Mutations in a minibinder against a polyketide cyclase

The target is a polyketide cyclase from Eubacteriales, or possibly one domain of it.

Target sequence: MKKFEAQVSLMTGKSDKEIWDIWTDIANWTKWDDSTKVEIDGAFQVGSTIRCHTEGDDEPRCMTIVSVKENEEFTDQTVLPFGKITTSHIIKSFEGNIQVTHKIVAEMNDDMAAMFGTEIFPHIQSGIFEALNRLINL

Starting binder sequence: MSEEEEIAELRKEAKIALKEVKALLKSDKKEIKKLQKAVEKGEASEEELREIIEKYKKKLREKPRF

Modelled complex:
């Protein structure tokens, strides 16, 4: 099993409540995420599935919420036949300033890791920065 | 590396590419299933293996979001 990690942390003038409201407003993720449509099956809670649609795809990408701490963090997870991808979203306060972090951890079977690491993960890294930058500038 | 060893490495690489595309991208499912069967049966030529690898590596680089 091989692990790939990346994170982006940006400071914002928005409050923790404003960031939380942006994260939990699933239908409007398309304002900061490159998805064409985003839906959730149920409330914003552990066990709910987020469905992200992208142009040209036959079916959505499905992620399950595995942790929620209101105004602090939520984490989702995508299970794959050869691994899993975990995405964490974290708010921290530093002397009245708000830091927002998006973190991704991909765990892959050894035989799948080389191609994932060279062809896929670098683009995941750039994508999380672009999305978070848009989010804090809404 | 011998020609036989090169083809074996290409087949391995094509299998990996198809597996990753199938799981990470949600397009071309029918085509990917057909290609997986052909590669597993040893029915893909060296040229076909190279085309699979090139096409699906390119697709992976274009749609890498989570």
């Amino acid at each position: 099993m091989k692990k790939f990690e990346a994170q982006v942390s940006l400071m914002t003038g928005k409050s923790d409540k404003e960031i939380w409201d942006i994260w939990t407003d699933i239908a409007n993720w398309t304002k900061w995420d490159d998805s064409t449509k985003v839906e959730i099956d149920g409330a914003f809670q552990v066990g709910s599935t987020i469905r992200c649609h992208t142009e040209g795809d036959d079916e959505p990408r499905c992620m399950t919420i595995v942790s929620v701490k209101e105004n602090e963090e939520f984490t989702d997870q995508t299970v794959l036949p050869f691994g899993k991808i975990t995405t964490s979203h974290i708010i921290k306060s530093f002397e009245g300033n708000i830091q927002v972090t998006h973190k991704i951890v991909a765990e892959m079977n050894d035989d799948m890791a080389a191609m994932f690491g060279t062809e896929i993960f670098p683009h995941i890294q750039s994508g999380i920065f672009e999305a978070l930058n848009r989010l804090i500038n809404l | 590396m011998s020609e036989e060893e090169e083809i074996a490495e290409l087949r391995k690489e094509a299998k990996i590419a198809l597996k990753e595309v199938k799981a990470l991208l949600k397009s071309d499912k029918k085509e990917i299933k057909k290609l997986q069967k052909a590669v597993e049966k040893g029915e893909a030529s060296e040229e076909e293996l190279r085309e699979i690898i090139e096409k699906y590596k390119k697709k992976l680089r274009e749609k890498p979001r989570f």

All structures and binding effects described here come from computation rather than experiment.

Round 1 makes the binder mutation A23G in helix 1, where the alanine rests against target F82. The variant ranks worse than its parent, the starting design, and is dropped. No reliable pose emerges. In this parent, the alanine methyl may help seat the helix on the aromatic ring.

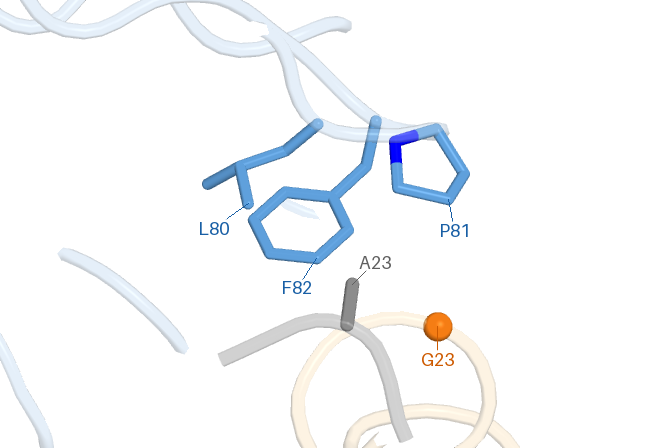
A23G near target L80, P81 and F82, with the old side chain in gray, the new one in orange and target residues in blue. Here and below, any dashes link polar atoms that lie close in one sampled model; the text counts only contacts that most of the models share.

Round 2 tests P64L in the C-terminal loop, where the proline contacts target I120, H123 and I124. The ranking is essentially unchanged, and the parent stays. The binder shifts, and L64 meets target L80, F82 and I120, while binder E13 and I16 lose contact with target M115. The gains and losses may cancel.

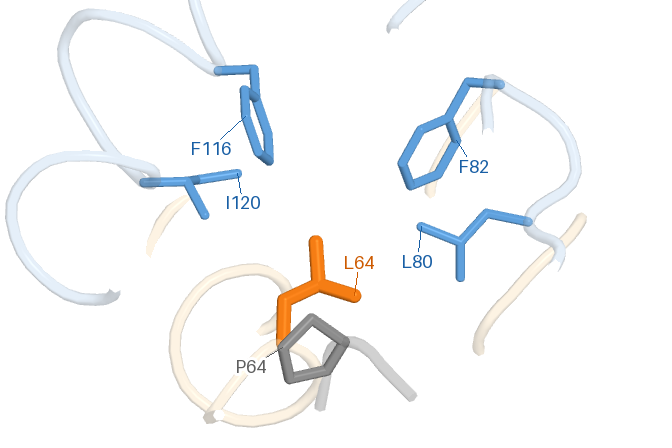
P64L near target L80, F82, F116 and I120, with the old binder superimposed on the new pose.

Round 3 combines K26P and K57V. K26, in helix 2, touches target D57 and E59 and forms a backbone hydrogen bond with target D58, while K57, in helix 3, lies against target M115 and E119. The pair is predicted to destabilize the complex greatly and is discarded. The pose is uncertain. Proline lacks an amide hydrogen and may disrupt backbone pairing, although its effect is not isolated.

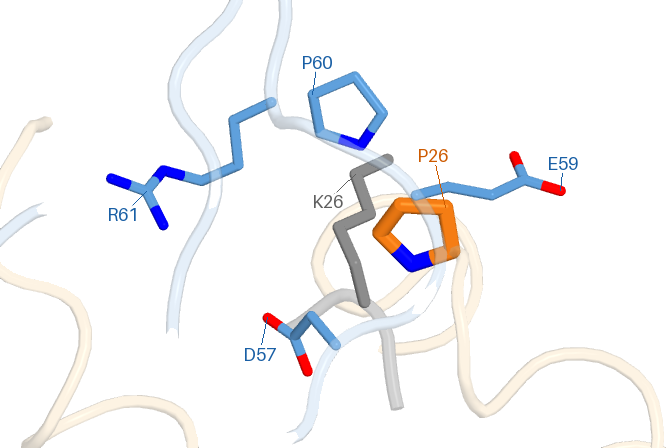
K26P beside target D57, E59, P60 and R61.

Round 4 introduces L60Y at a helix 3 leucine that touches target I120. The variant is expected to be a much weaker binder and is not kept. It has no dependable pose, but tyrosine is plausibly too bulky or too polar for this hydrophobic site.

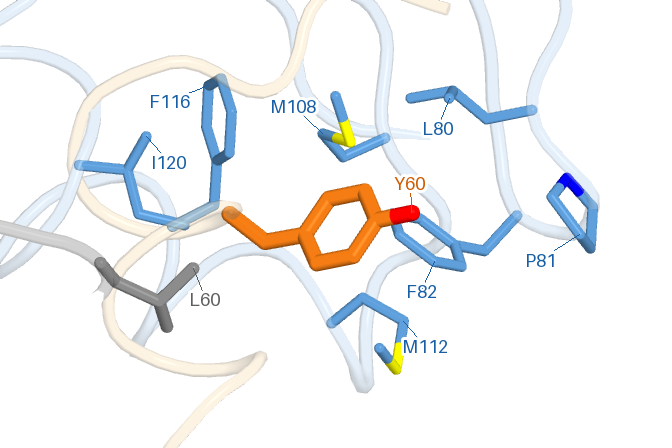
L60Y near target L80, F82, F116 and I120, with the variant superimposed on the parent's pose.

Round 5 pairs L24F with R61H. L24, in helix 1, contacts target L80 and F116, while binder R61, in helix 3, touches target H123 and forms a salt bridge with target E119. The variant ranks far worse, so the parent stands. The binder cannot be placed with confidence. Phenylalanine may crowd the site, and the shorter, mostly neutral histidine is unlikely to preserve the salt bridge.

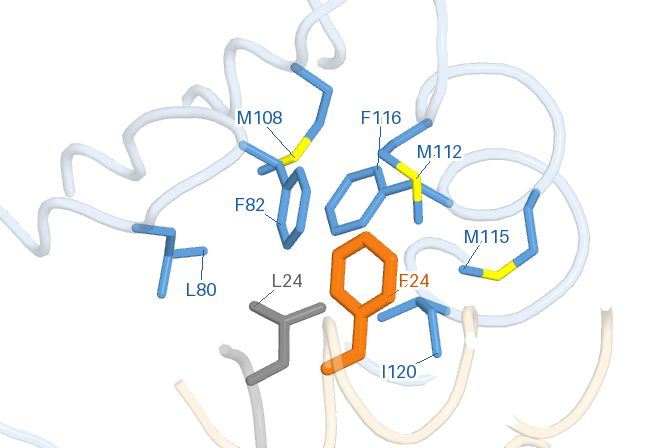
L24F among target L80, F82, M112, F116 and I120.

Round 6 makes E20A and L25I. E20, in helix 1, lies among target F82, M112, M115, F116 and I120, whereas L25, in the following loop, has no stable target contact. Together they are expected to help, and the variant becomes the parent. A20 retains only target M112, I25 remains uninvolved, and binder K19 and L24 gain target F82. Removing a charge from hydrophobic surroundings is the likely benefit, though L25I may contribute.

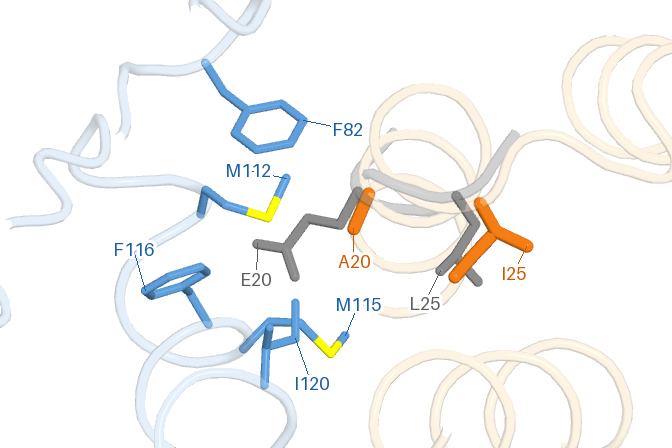
E20A and L25I, shown with target F82, M112, M115, F116 and I120.

Round 7 brings together A23I, S27Y and K57Y. A23 touches target F82, S27 in helix 2 grazes target G56, D57 and D58, and K57 contacts target M115 and E119. The set is expected to hurt badly and is rejected. No convincing pose is found. Each new side chain is bulkier, so crowding at any of these sites is possible.

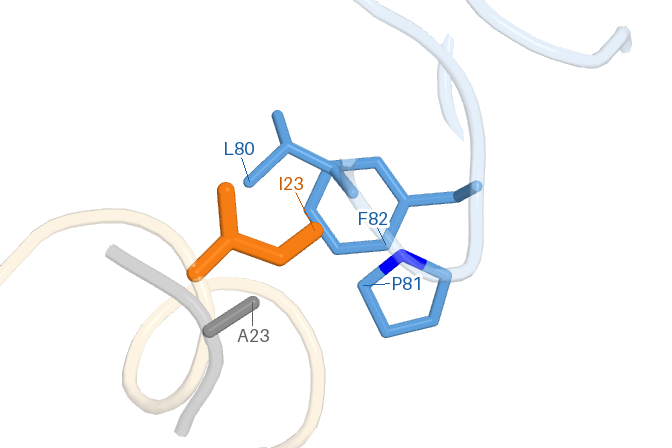
A23I near target L80, P81 and F82, with the variant superimposed on the parent's pose.

Round 8 returns to P64L, in a parent whose proline touches only target I120. The variant ranks about level with the parent and is not adopted. As the binder shifts, L64 adds target L80, but binder I16 and K19 lose target M112. The leucine again appears to trade one contact for another.

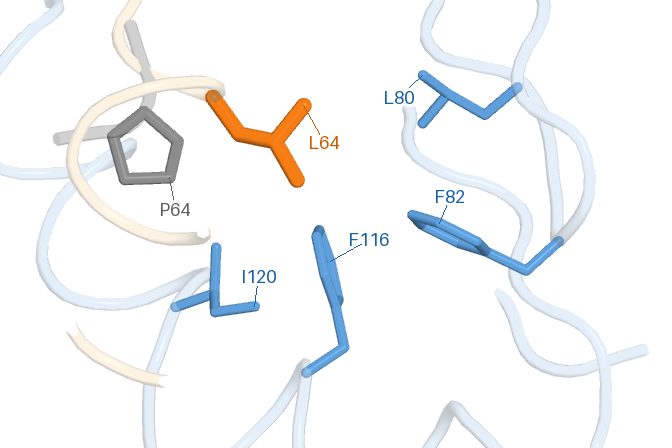
P64L near target L80, F82, F116 and I120.

Round 9 tests A23E, K57F and K58E. A23 rests on target F82, K57 on target M115 and E119, and K58 has no regular partner. The variant is expected to be a weaker binder and is set aside. E23 lies against target P81 and F82, F57 keeps target M115 but loses E119, and E58 makes no steady contact. A carboxylate beside nonpolar rings may be costly, as may the loss of a lysine near the acidic target E119.

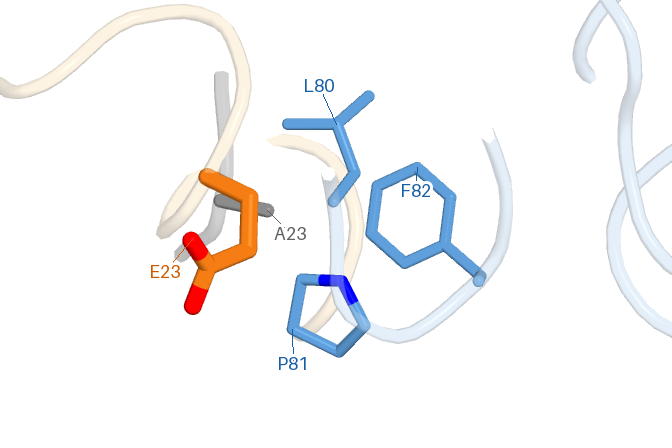
A23E beside target L80, P81 and F82.

Round 10 combines A17S, S27V and R65S. A17, in helix 1, brushes target M115, S27 grazes target G56, D57 and D58, and R65, in the C-terminal loop, forms a salt bridge with target D34. These mutations are predicted to destabilize the complex markedly, and none is kept. S17 still brushes target M115 and V27 contacts target D57. S65 preserves the backbone hydrogen bond to target R61 but loses D34, making the broken salt bridge the leading suspect.

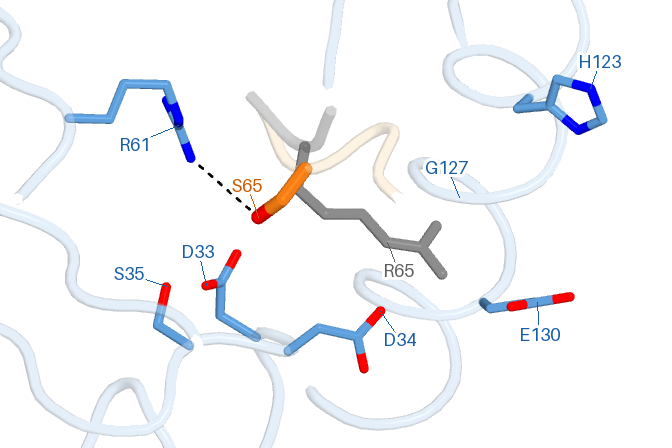
R65S near target D33, D34, S35 and R61.

Round 11 makes L24P and K26N. L24 now contacts target L80, F82 and I120, and K26 lies along target D57, D58 and E59. The variant ranks far below the parent and is dropped. Its pose is unresolved. Proline probably removes hydrophobic packing and distorts the end of helix 1, while asparagine gives up a positive charge beside an acidic loop.

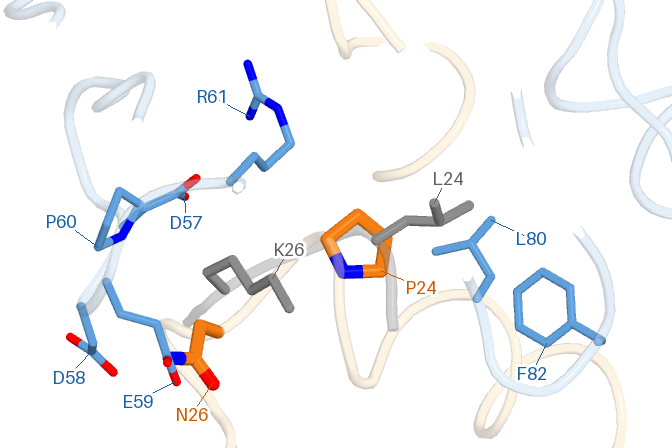
K26N and L24P near target D57, D58, E59, L80 and F82, with the variant superimposed on the parent's pose.

Round 12 introduces K34R, K57I and P64L. K34, in helix 2, has no lasting target contact, K57 touches target M115 and E119, and P64 touches target I120. The combination is predicted to stabilize the complex and becomes the parent. R34 stays out of the interface, I57 keeps both partners, and L64 adds target L80. In the shifted pose, binder R61 gains hydrogen bonds to target H123 and the E119 backbone, while target F82 loses binder K19 and A23 and gains A20. Because P64L alone was neutral, the gain probably involves the other mutations, perhaps through isoleucine packing against target M115.

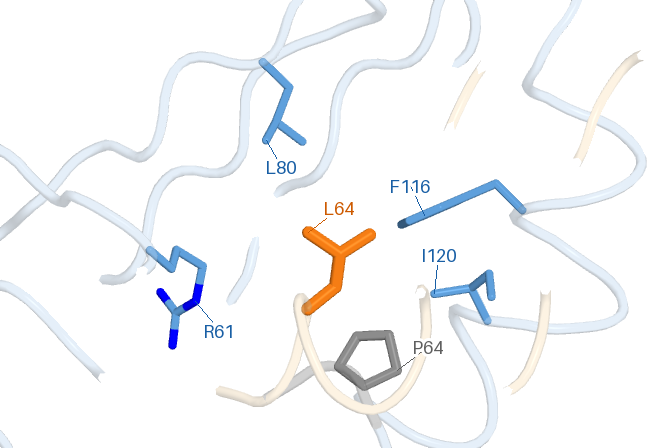
P64L near target R61, L80, F116 and I120.

Round 13 tests I32A, at a helix 2 position with no steady target contact. The variant ranks better and is carried forward. A32 also makes no steady contact, although binder K19 regains target M112 and L60 gains target M115. The helices may settle differently, but the contacts offer no direct explanation.

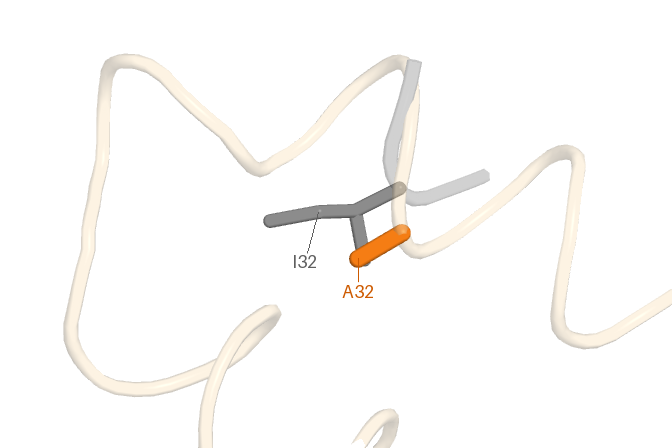
I32A, with no target residue close enough to draw.

Round 14 pairs A20G with L64Q. A20 contacts target F82 and M112, and L64 contacts target L80 and I120. The variant is expected to be a far weaker binder, and the parent is retained. G20 hardly reaches its former partners, Q64 exchanges target L80 for I124, and binder R61 loses its hydrogen bonds to target H123 and the E119 backbone. Both mutations probably erode hydrophobic packing, and glycine may also loosen helix 1.

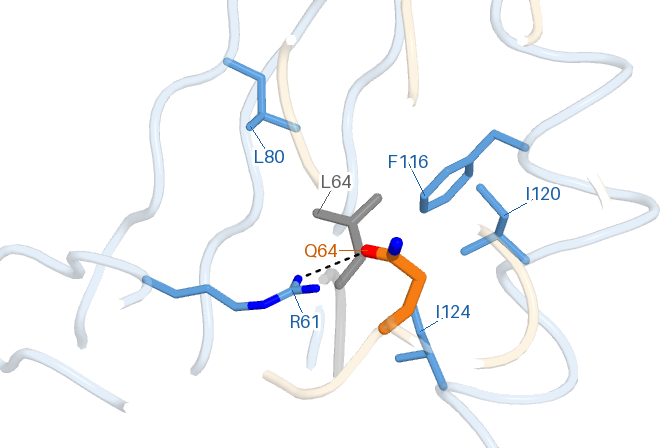
L64Q near target R61, L80, F116, I120 and I124.

Round 15 makes A8E, A23G, Q36I and K58E, spread over the three helices. Only A23 has a consistent partner, now target P81. The set is expected to help and forms the new parent. G23 only skims target P81, the other new residues make no steady contact, and binder E13 and A17 regain target M115. Glycine may be tolerated here, unlike in round 1, because position 23 no longer rests on target F82. The contacts do not reveal which mutation brings the gain.

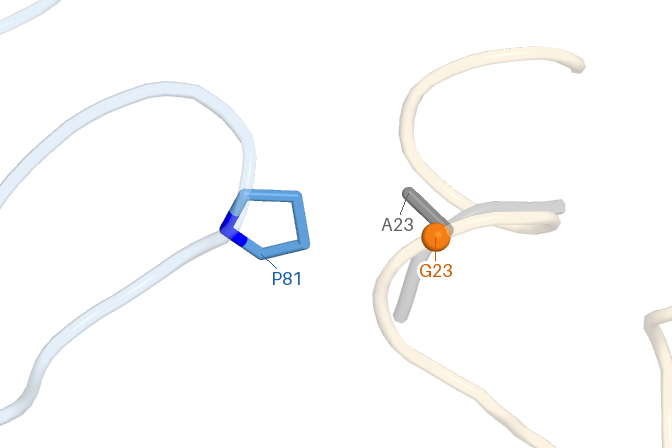
A23G beside target P81.

Round 16 combines L24N, K26R, I57F and R61V. L24 contacts target L80, P81 and F82, K26 forms a backbone hydrogen bond to target E59, I57 touches target M115 and E119, and binder R61 bonds with target E119 and H123. The variant ranks far worse and is discarded. No trustworthy pose results. Asparagine is a poor match for a hydrophobic patch, and valine cannot replace the arginine's polar bonds, so several losses may add up.

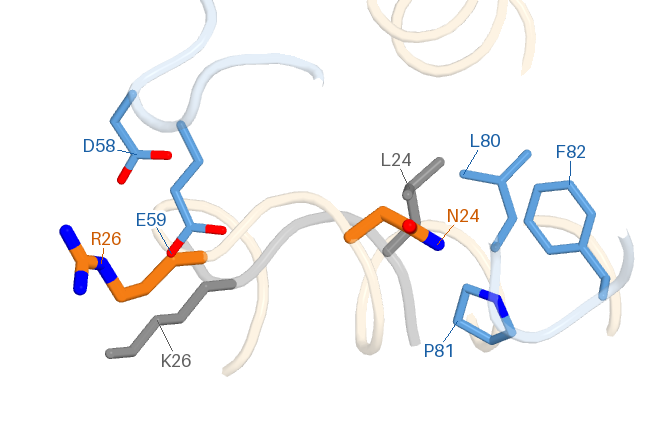
L24N and K26R near target D58, E59, L80, P81 and F82.

The best design is that of round 15, which ranks far above the start and has a confidently predicted interface. It carries A8E, E20A, A23G, L25I, I32A, K34R, Q36I, K57I, K58E and P64L.

Final binder sequence: MSEEEEIEELRKEAKIALKAVKGLIKSDKKEAKRLIKAVEKGEASEEELREIIEKYIEKLREKLRF

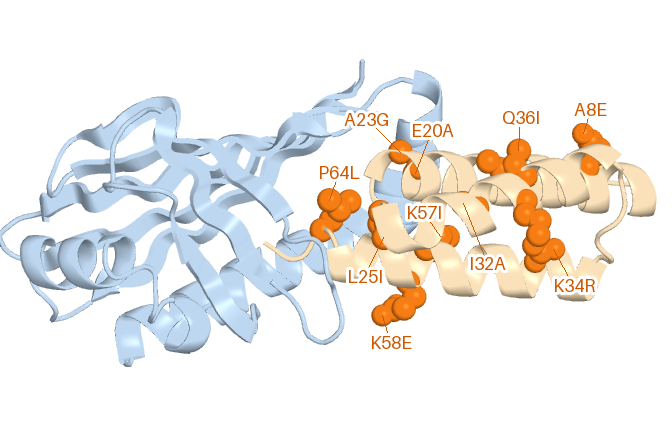
The final complex, with the target in pale blue, the binder in pale orange and side chains that differ from the start as orange spheres.

The predictions favor compact nonpolar side chains against the target's hydrophobic patch of L80, F82, M112, M115 and I120. The binder covers it with I16, A17, A20, L24, I57, L60 and L64, although proline performs about as well at position 64 in direct comparisons. Binder F66, never varied, extends the packing to target T78, I85, I104 and I124. Around the patch, the models favor basic residues facing target acids: binder R61 with E119, R65 with D34, and K63, also untested, with D57. Binder K26 adds a backbone hydrogen bond to target E59.

The clearest change to avoid is tyrosine at binder position 60, followed by glycine at 23 while that position rests on target F82. Evidence from combined mutations also argues against glutamate or glycine at 20, larger residues at 23, aromatics at 24 or 57, proline at 24 or 26, polar residues at 24 or 64, and loss of the arginine at 61 or 65. Positions outside the interface also merit attention, since I32A alone improves predicted binding.